The target is an immunoglobulin-like C2-type domain of human fibroblast growth factor receptor 1. Its site combines a patch of beta strands with nearby loops, including a proline-rich stretch near the start of the chain.

Target sequence: PTLPEQAQPWGAPVEVESFLVHPGDLLQLRCRLRDDVQSINWLRDGVQLAESNRTRITGEEVEVQDSVPADSGLYACVTSSPSGSDTTYFSVNVS

Starting binder, a nanobody: EVQLVESGGGTVQPGGSLRLSCEVSGTISSIKRLGWDRQAPGKQRELVATIFSYDYIHYADSVKGRFAISRDKDKNTVYLEMNNLKPEDTAVYYCDVDYRDRDTGSYDHSWGQGTQVTVSS

Here is the predicted structure of the unmutated complex.
């Protein structure tokens, strides 16, 4: 028989950048981009983020002014390219 | 190419429990994240619970304290224990994975076809 698959099914720890901020603080998140990225989509807890008077989205960056506890969640920057989709995660706690 | 097979859904009364399972197979060199989303009829798909490599876990606020995600360390399998179920938990539950494809070497994301959970009042 062939040798067992050598790669681990679960990889090294995922870099989930943590942000602990106080209410009223500016929250800034920046997506890591590779050269072939064609589109970027921002999510919080799986739901697409929308711009508002407190939230600005400039492609690779999300800026939330005057943050409140409701801004907490698992943020994701989903980058798409012809070869696939890569996601960067941010754990945000406003408390 | 990756395949995800969800199981364990069903119909329960409010206050009941279910345990979902998801097994992932295919051209995977590593798993970055494996988790559960759900979608109720006419609603947006939302994150329920997710587990990253080496047990970093996130839950949606609506399920904290009621649901527990876990994984099999020897397989590409994740579980969702759902307790104290409420009618608002009724939805199709989807397993999804962020992974690195063995054949292309690129990162990608895939979903299963889902399993129905119904909590009848």
């Amino acid at each position: 028989p062939t040798l067992p698959e050598q790669a681990q099914p679960w990889g090294a720890p995922v870099e989930v950048e943590s942000f602990l901020v106080h209410p009223g603080d500016l929250l800034q998140l920046r997506c890591r981009l590779r050269d072939d990225v064609q589109s970027i989509n921002w999510l919080r807890d799986g739901v697409q983020l929308a711009e508002s008077n407190r939230t600005r989205i400039t492609g690779e960056e999300v800026e939330v002014q005057d943050s409140v506890p409701a801004d907490s969640g698992l943020y994701a920057c989903v980058t798409s390219s012809p070869s696939g989709s890569d996601t960067t995660y941010f754990s945000v706690n406003v408390s | 190419e990756v395949q995800l097979v969800e199981s364990g859904g069903g119909t329960v009364q409010p206050g009941g429990s279910l345990r979902l399972s998801c097994e992932v197979s295919g051209t995977i060199s590593s798993i970055k994240r494996l988790g559960w989303d759900r979608q109720a009829p006419g609603k947006q798909r939302e994150l329920v619970a997710t587990i990253f490599s080496y047990d970093y876990i996130h839950y949606a606020d609506s399920v904290k304290g009621r649901f527990a995600i876990s994984r099999d360390k020897d397989k590409n399998t994740v579980y969702l224990e759902m307790n104290n179920l409420k009618p608002e938990d009724t939805a199709v539950y989807y397993c999804d994975v962020d992974y690195r494809d063995r054949d292309t070497g690129s990162y990608d994301h895939s979903w299963g076809q889902g399993t129905q959970v119904t909590v009848s009042s």

Residues are numbered sequentially along each chain, not by an antibody scheme. All structures and outcomes were computed rather than measured, with changes in binding reflecting how a structure predictor judged each variant's interface.

Initially, the nanobody's CDR1 and CDR2 loops gathered around target Trp10, Val14 and Tyr89, while CDR3 made backbone hydrogen bonds with target Ser85. A script chose the mutations, applying each trial to the best design so far, the incumbent.

## Trial 1: Position 104

Thr104Glu made a far poorer predicted binder. This CDR3 threonine had no stable contact with the target, yet the variant could not be placed reliably. The contacts do not explain the drop.

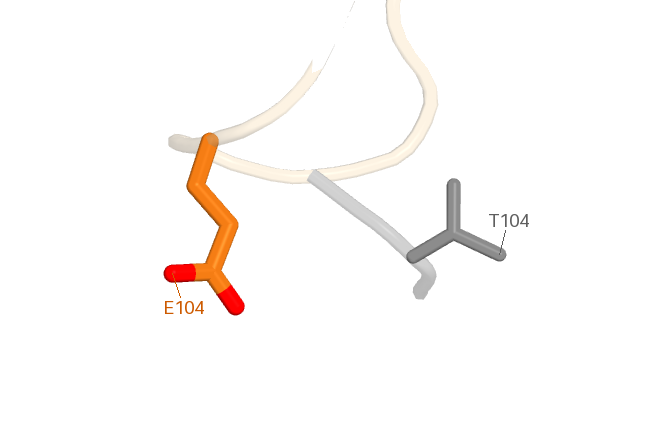
Thr104Glu laid onto the earlier pose, old side chain gray and new orange; target residues, blue in close-ups, are too distant to appear. These views use one predicted model apiece and draw its polar contacts as dashes; the discussion ignores those that don't recur across predictions.

## Trial 2: Positions 30, 50, 54 and 106

With Ser30Leu, Thr50Ile, Tyr54Phe and Ser106Thr, computed binding fell sharply. Binder Tyr54 had rested against target Gly11, Ala12 and Pro13, while the other three only grazed the target. No convincing complex emerged. Added bulk at those margins may have interfered, but no single mutation can be blamed.

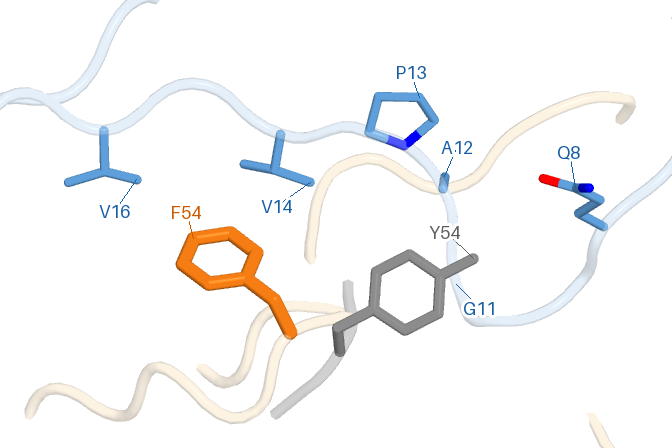
Tyr54Phe with target Gly11, Ala12, Pro13 and Val14.

## Trial 3: Positions 33, 52, 58 and 107

Arg33Asn, Phe52Gly, His58Phe and Tyr107Val lowered computed binding. Binder Phe52 had covered a hydrophobic patch of target Val14, Val16, Leu74 and Tyr89; glycine, lacking a side chain, merely brushed Tyr89. The pose shifted, with binder residue 33 trading its hydrogen bond to target Tyr89 for one to Ser85. Binder Phe58 lacked histidine's bond to target Asp45, and Val107 made no lasting contact. Any of these losses could have contributed.

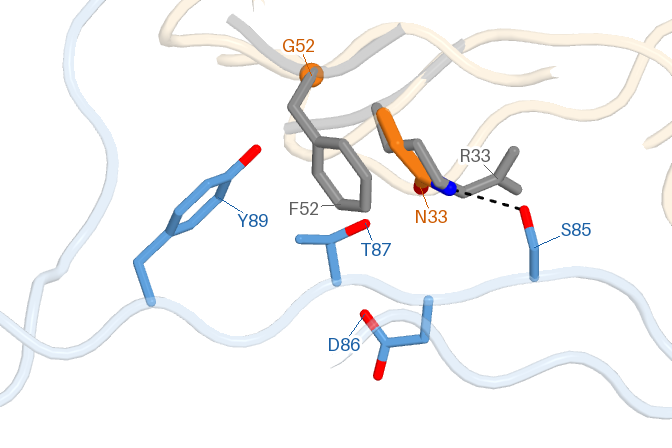
Phe52Gly and Arg33Asn, the old binder laid onto the new pose, with target Ser85, Asp86, Thr87 and Tyr89.

## Trial 4: Positions 56, 102, 107 and 109

Combining Tyr56Phe, Arg102Tyr, Tyr107Val and His109Phe gave a much poorer predicted binder, with no dependable pose. Binder Tyr56 had hydrogen-bonded to target Ser91, and binder Tyr107 had lain against target Arg34 and Asp86. Removing the former's hydroxyl and the latter's ring plausibly weakened both spots.

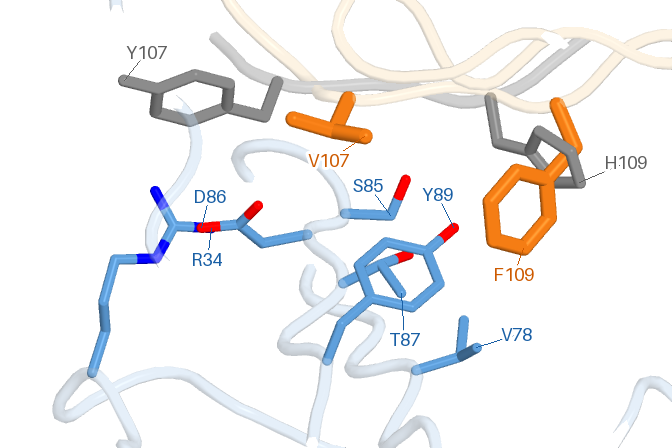
Tyr107Val and His109Phe with target Arg34, Ser85, Asp86 and Tyr89.

## Trial 5: Positions 29, 31, 53 and 98

Computed binding dropped steeply with Ser29Tyr, Ile31Met, Ser53Val and Asp98Thr. Binder Ser53 had hydrogen-bonded to the target backbone at Ala12 and Val14, which valine's side chain cannot do. The binder's Ile31 had touched target Pro9 and Trp10, and its Asp98 had bonded to target Tyr89. The variant's placement was too uncertain to show what survived.

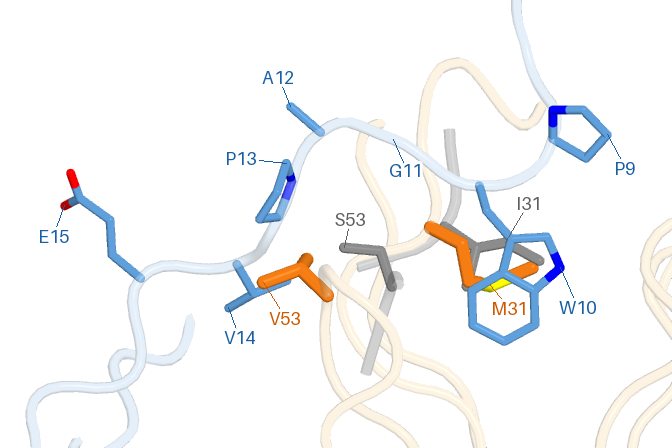
Ser53Val and Ile31Met laid onto the earlier pose, with target Pro9 through Glu15.

## Trial 6: Positions 34, 53, 58 and 108

Leu34His, Ser53Phe, His58Phe and Asp108Ser produced a far poorer predicted binder. They put a polar group and a bulky ring where binder Leu34 and Ser53 had met target Trp10, and removed the histidine that bonded to target Asp45. Any of these might explain why no clear binding mode appeared.

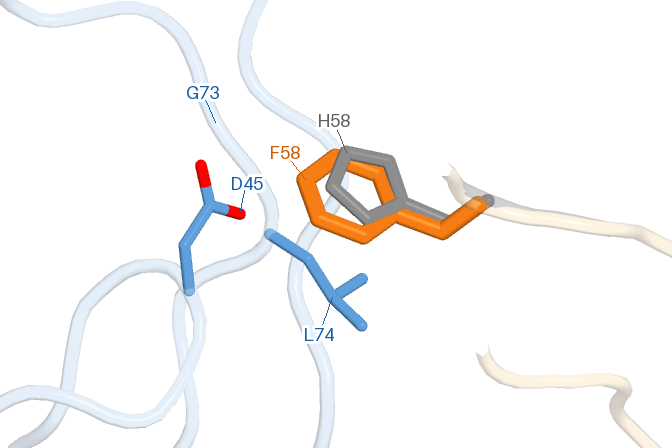
His58Phe laid onto the earlier pose, with target Asp45, Gly73 and Leu74.

## Trial 7: Position 34

Leu34Met left computed binding essentially unchanged. Methionine leaned on target Trp10 as leucine had, suggesting that either similarly sized hydrophobic side chain suits the indole ring. The starting design remained the incumbent.

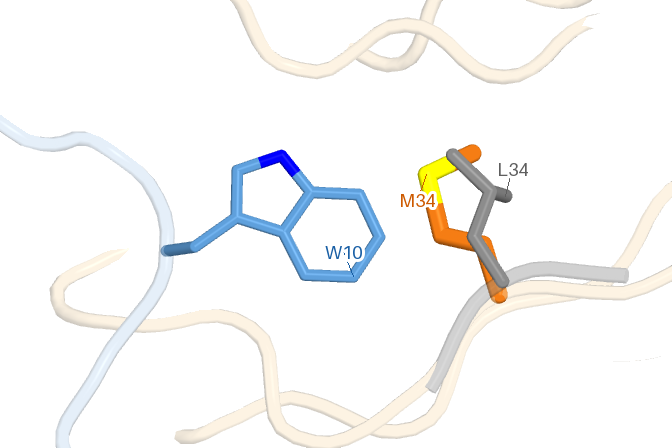
Leu34Met beside target Trp10.

## Trial 8: Positions 31, 51, 107 and 108

After Ile31Phe, Ile51Trp, Tyr107His and Asp108Thr, computed binding was much lower. Both binder isoleucines had sat near target Trp10, where larger rings may not fit. Binder residues 107 and 108 had formed backbone bonds with target Ser85, which new side chains could disturb indirectly. Without a trustworthy pose, these remain guesses.

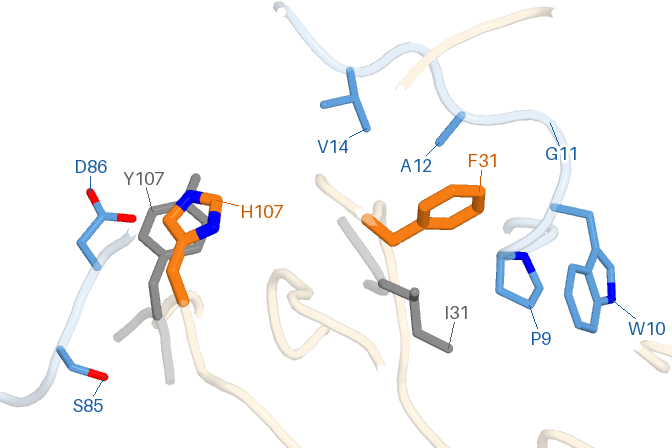
Ile31Phe and Tyr107His with target Pro9, Trp10, Ser85 and Asp86.

## Trial 9: Positions 32, 53, 56 and 58

The variant carrying Lys32Arg, Ser53Arg, Tyr56Asp and His58Tyr was a far poorer predicted binder and found no settled position. Binder Lys32 had formed a salt bridge with target Asp86, and arginine kept that charge in a different shape. The set also placed a long side chain where serine had nestled against the target backbone, and a charge beside hydrophobic target Val16, both plausibly costly.

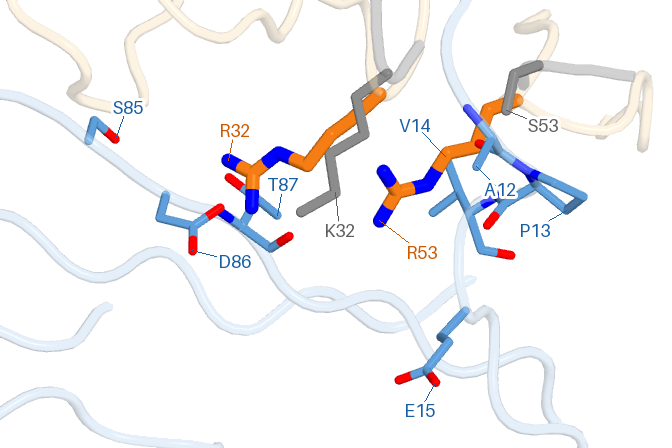
Ser53Arg and Lys32Arg laid onto the earlier pose, with target Ala12, Val14, Asp86 and Thr87.

## Trial 10: Position 53

Ser53Gly alone sent computed binding far down. Serine had touched target Trp10 and hydrogen-bonded to the backbone of Ala12 and Val14; with glycine, the complex was poorly defined. Since glycine cannot crowd anything, the likely cause was the missing hydroxyl, a more flexible loop, or both. Being small was apparently not enough here.

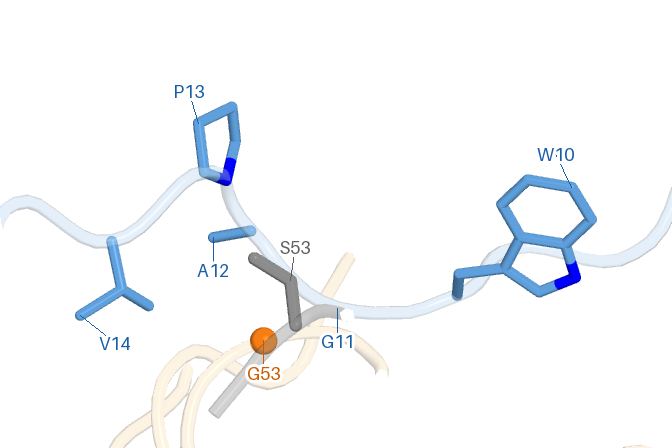
Ser53Gly with target Trp10 through Val14.

## Trial 11: Positions 53, 54, 56 and 107

Ser53Arg, Tyr54Arg, Tyr56Asn and Tyr107Ile together made a much poorer predicted binder. Besides replacing Ser53, they removed binder rings that had rested on target Pro13, Val16 and Arg34, among other residues. No reliable arrangement was found, and the serine's share of the loss cannot be separated out.

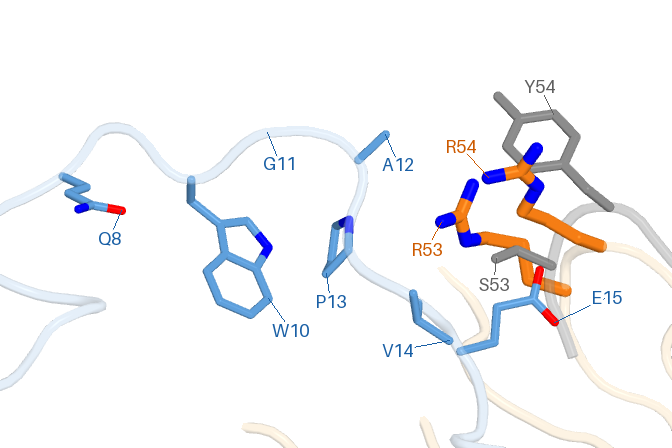
Tyr54Arg and Ser53Arg with target Gln8 and Trp10 through Glu15.

## Trial 12: Positions 32, 56, 58 and 102

Computed binding fell heavily with Lys32Arg, Tyr56Asp, His58Tyr and Arg102Tyr. Binder Ser53 was intact this time, yet the pose was again uncertain. Changing the binder's polar partners for target Asp86, Ser91 and Asp45 all at once may have been enough.

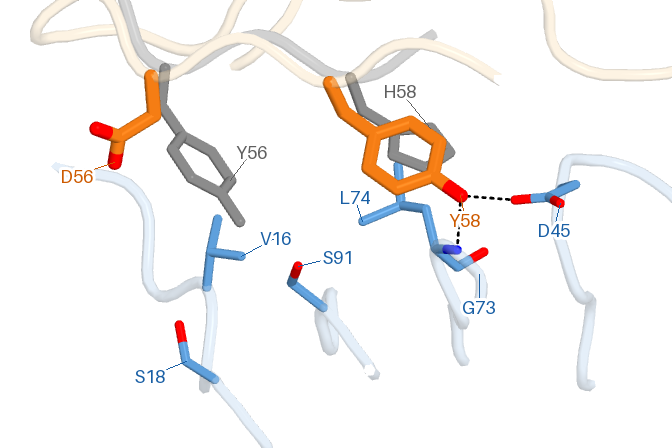
His58Tyr and Tyr56Asp with target Val16, Asp45, Leu74 and Ser91.

## Trial 13: Positions 29, 34, 54 and 106

Ser29Phe, Leu34Met, Tyr54Asn and Ser106Arg gave a better predicted binder, and all four were carried into the new incumbent. Where binder Ser29 had made no stable contact, phenylalanine reached target Leu3, Pro4 and Gln6, offering a nonpolar face to the leucine and proline. Binder Arg106 formed a salt bridge with target Asp36 and a hydrogen bond to Ser83, which the old serine had only skimmed.

Binder Asn54 settled against target Val14 instead of Gly11 through Pro13. Nearby, binder Ile31 gained a backbone bond with target Ala12, while Ser53 lost its bond to target Val14. Binder Met34 stayed on target Trp10. Since Leu34Met alone had been neutral, the gain probably arose among the other three mutations.

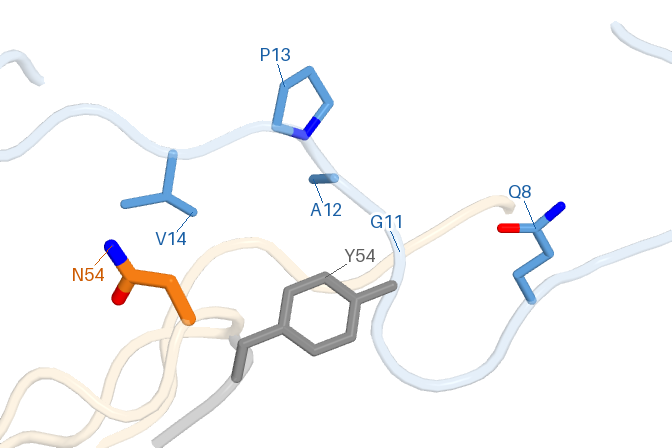
Tyr54Asn with target Gln8 and Gly11 through Val14.

## Trial 14: Positions 29, 56, 102 and 104

Phe29Ser, Tyr56Arg, Arg102Asp and Thr104Gln drove computed binding far below the new incumbent's. In that design, binder Arg102 had joined Phe29 on the target's N-terminal stretch, making a backbone bond with Leu3. Both positions now let go, and Gln104 made no lasting contact. Binder Arg56 bonded to target Ser18 in place of tyrosine's contacts with Val16 and Ser91, and CDR3's backbone bonds to target Ser85 disappeared. The loss seems to have been spread across the interface.

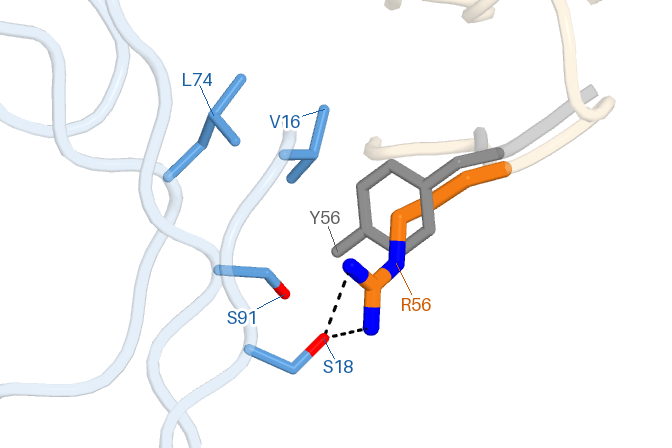
Tyr56Arg with target Val16, Ser18, Leu74 and Ser91.

## Trial 15: Position 104

Thr104Glu raised computed binding and was kept in the incumbent. Threonine had only grazed target Pro1, whereas glutamate lay against it and made a backbone-to-backbone hydrogen bond. Elsewhere, binder Asn76 and the backbone of Phe29 gained bonds to target Gln6, and binder Ile51 closed in on target Trp10.

The same mutation had been very costly in trial 1. A reasonable inference is that it helped only once the trial 13 mutations had brought the target's N-terminus within reach.

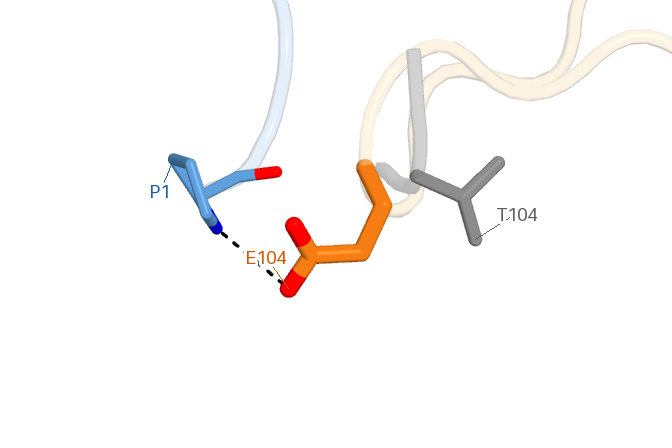
Thr104Glu beside target Pro1.

## Trial 16: Position 33

Arg33Met yielded a far poorer predicted binder. Methionine still touched target Tyr89 but lost arginine's hydrogen bond to it, suggesting that nonpolar contact alone was insufficient. The effect also spread: binder Phe29 came away from target Leu3, Pro4 and Gln6, and added contact between binder Tyr56 and target Ser91 did not compensate.

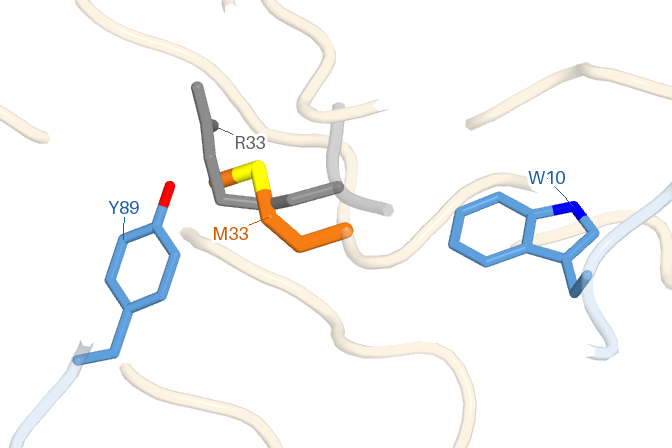
Arg33Met with target Trp10 and Tyr89.

## Trial 17: Positions 28, 29, 51 and 108

With Ile28Val, Phe29Tyr, Ile51Arg and Asp108Lys, computed binding went down sharply. Binder Tyr29 held on to target Leu3 and Pro4 and even made new hydrogen bonds. However, binder Arg51 scarcely reached target Trp10, binder residues 107 and 108 lost their backbone bonds with target Ser85, and binder Asn76 lost its bond to target Gln6. The two new positive charges are plausible causes, though neither was tested alone.

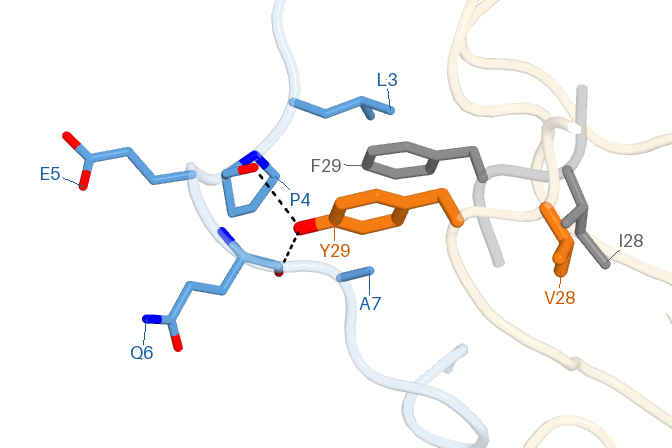
Phe29Tyr and Ile28Val with target Leu3 through Ala7.

## Trial 18: Positions 29, 53, 100 and 103

Phe29His, Ser53Ile, Arg100Phe and Asp103Met resulted in a much poorer predicted binder that could not be positioned with any certainty. Binder Phe29 and Arg100 had both contacted target Leu3, and binder Ser53 had bonded to the backbone of target Ala12. Losing that serine may have sufficed, as in trial 10, but the other mutations could also have mattered.

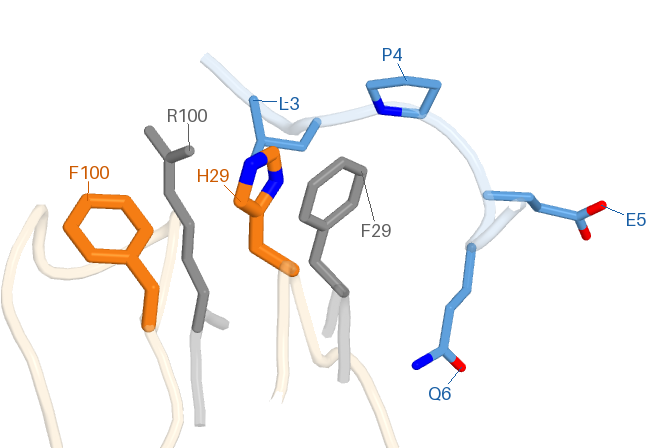
Phe29His and Arg100Phe laid onto the earlier pose, with target Leu3 through Gln6.

## What the predictions favor

The best design came from trial 15. It carried Ser29Phe, Leu34Met, Tyr54Asn, Thr104Glu and Ser106Arg, and was a far better predicted binder than the start, with a confidently modelled interface.

Final sequence: EVQLVESGGGTVQPGGSLRLSCEVSGTIFSIKRMGWDRQAPGKQRELVATIFSNDYIHYADSVKGRFAISRDKDKNTVYLEMNNLKPEDTAVYYCDVDYRDRDEGRYDHSWGQGTQVTVSS

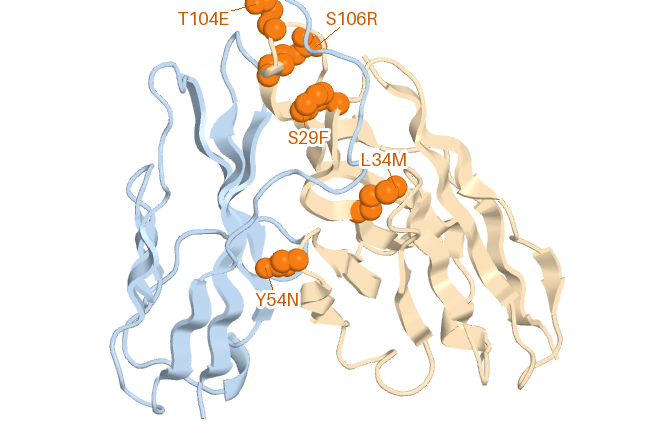
The whole final complex, target pale blue and binder pale orange, with side chains that differ from the start as orange spheres.

At the center of the interface, the predictions favor binder side chains that make specific hydrogen bonds: a small serine at 53 for the target backbone, and arginine at 33 for target Tyr89. Single mutations support both. Target Trp10 appears to suit hydrophobic neighbors, namely binder Ile31, Ile51 and either leucine or methionine at 34.

Evidence for the surrounding positions comes from contacts and grouped mutations. It favors keeping binder Phe52 on the hydrophobic patch, Lys32 opposite target Asp86, and the hydrogen-bonding rings of binder Tyr56 and His58 beside target Ser91 and Asp45. Binder Tyr107 and Asp108 supply the backbone bonds to target Ser85.

Predicted gains came with a wider hold on the target's N-terminal stretch, involving an aromatic ring at binder position 29 and, once that stretch was engaged, glutamate at 104. The changes to avoid are replacing binder Ser53, making position 33 nonpolar, and altering several central contacts at once.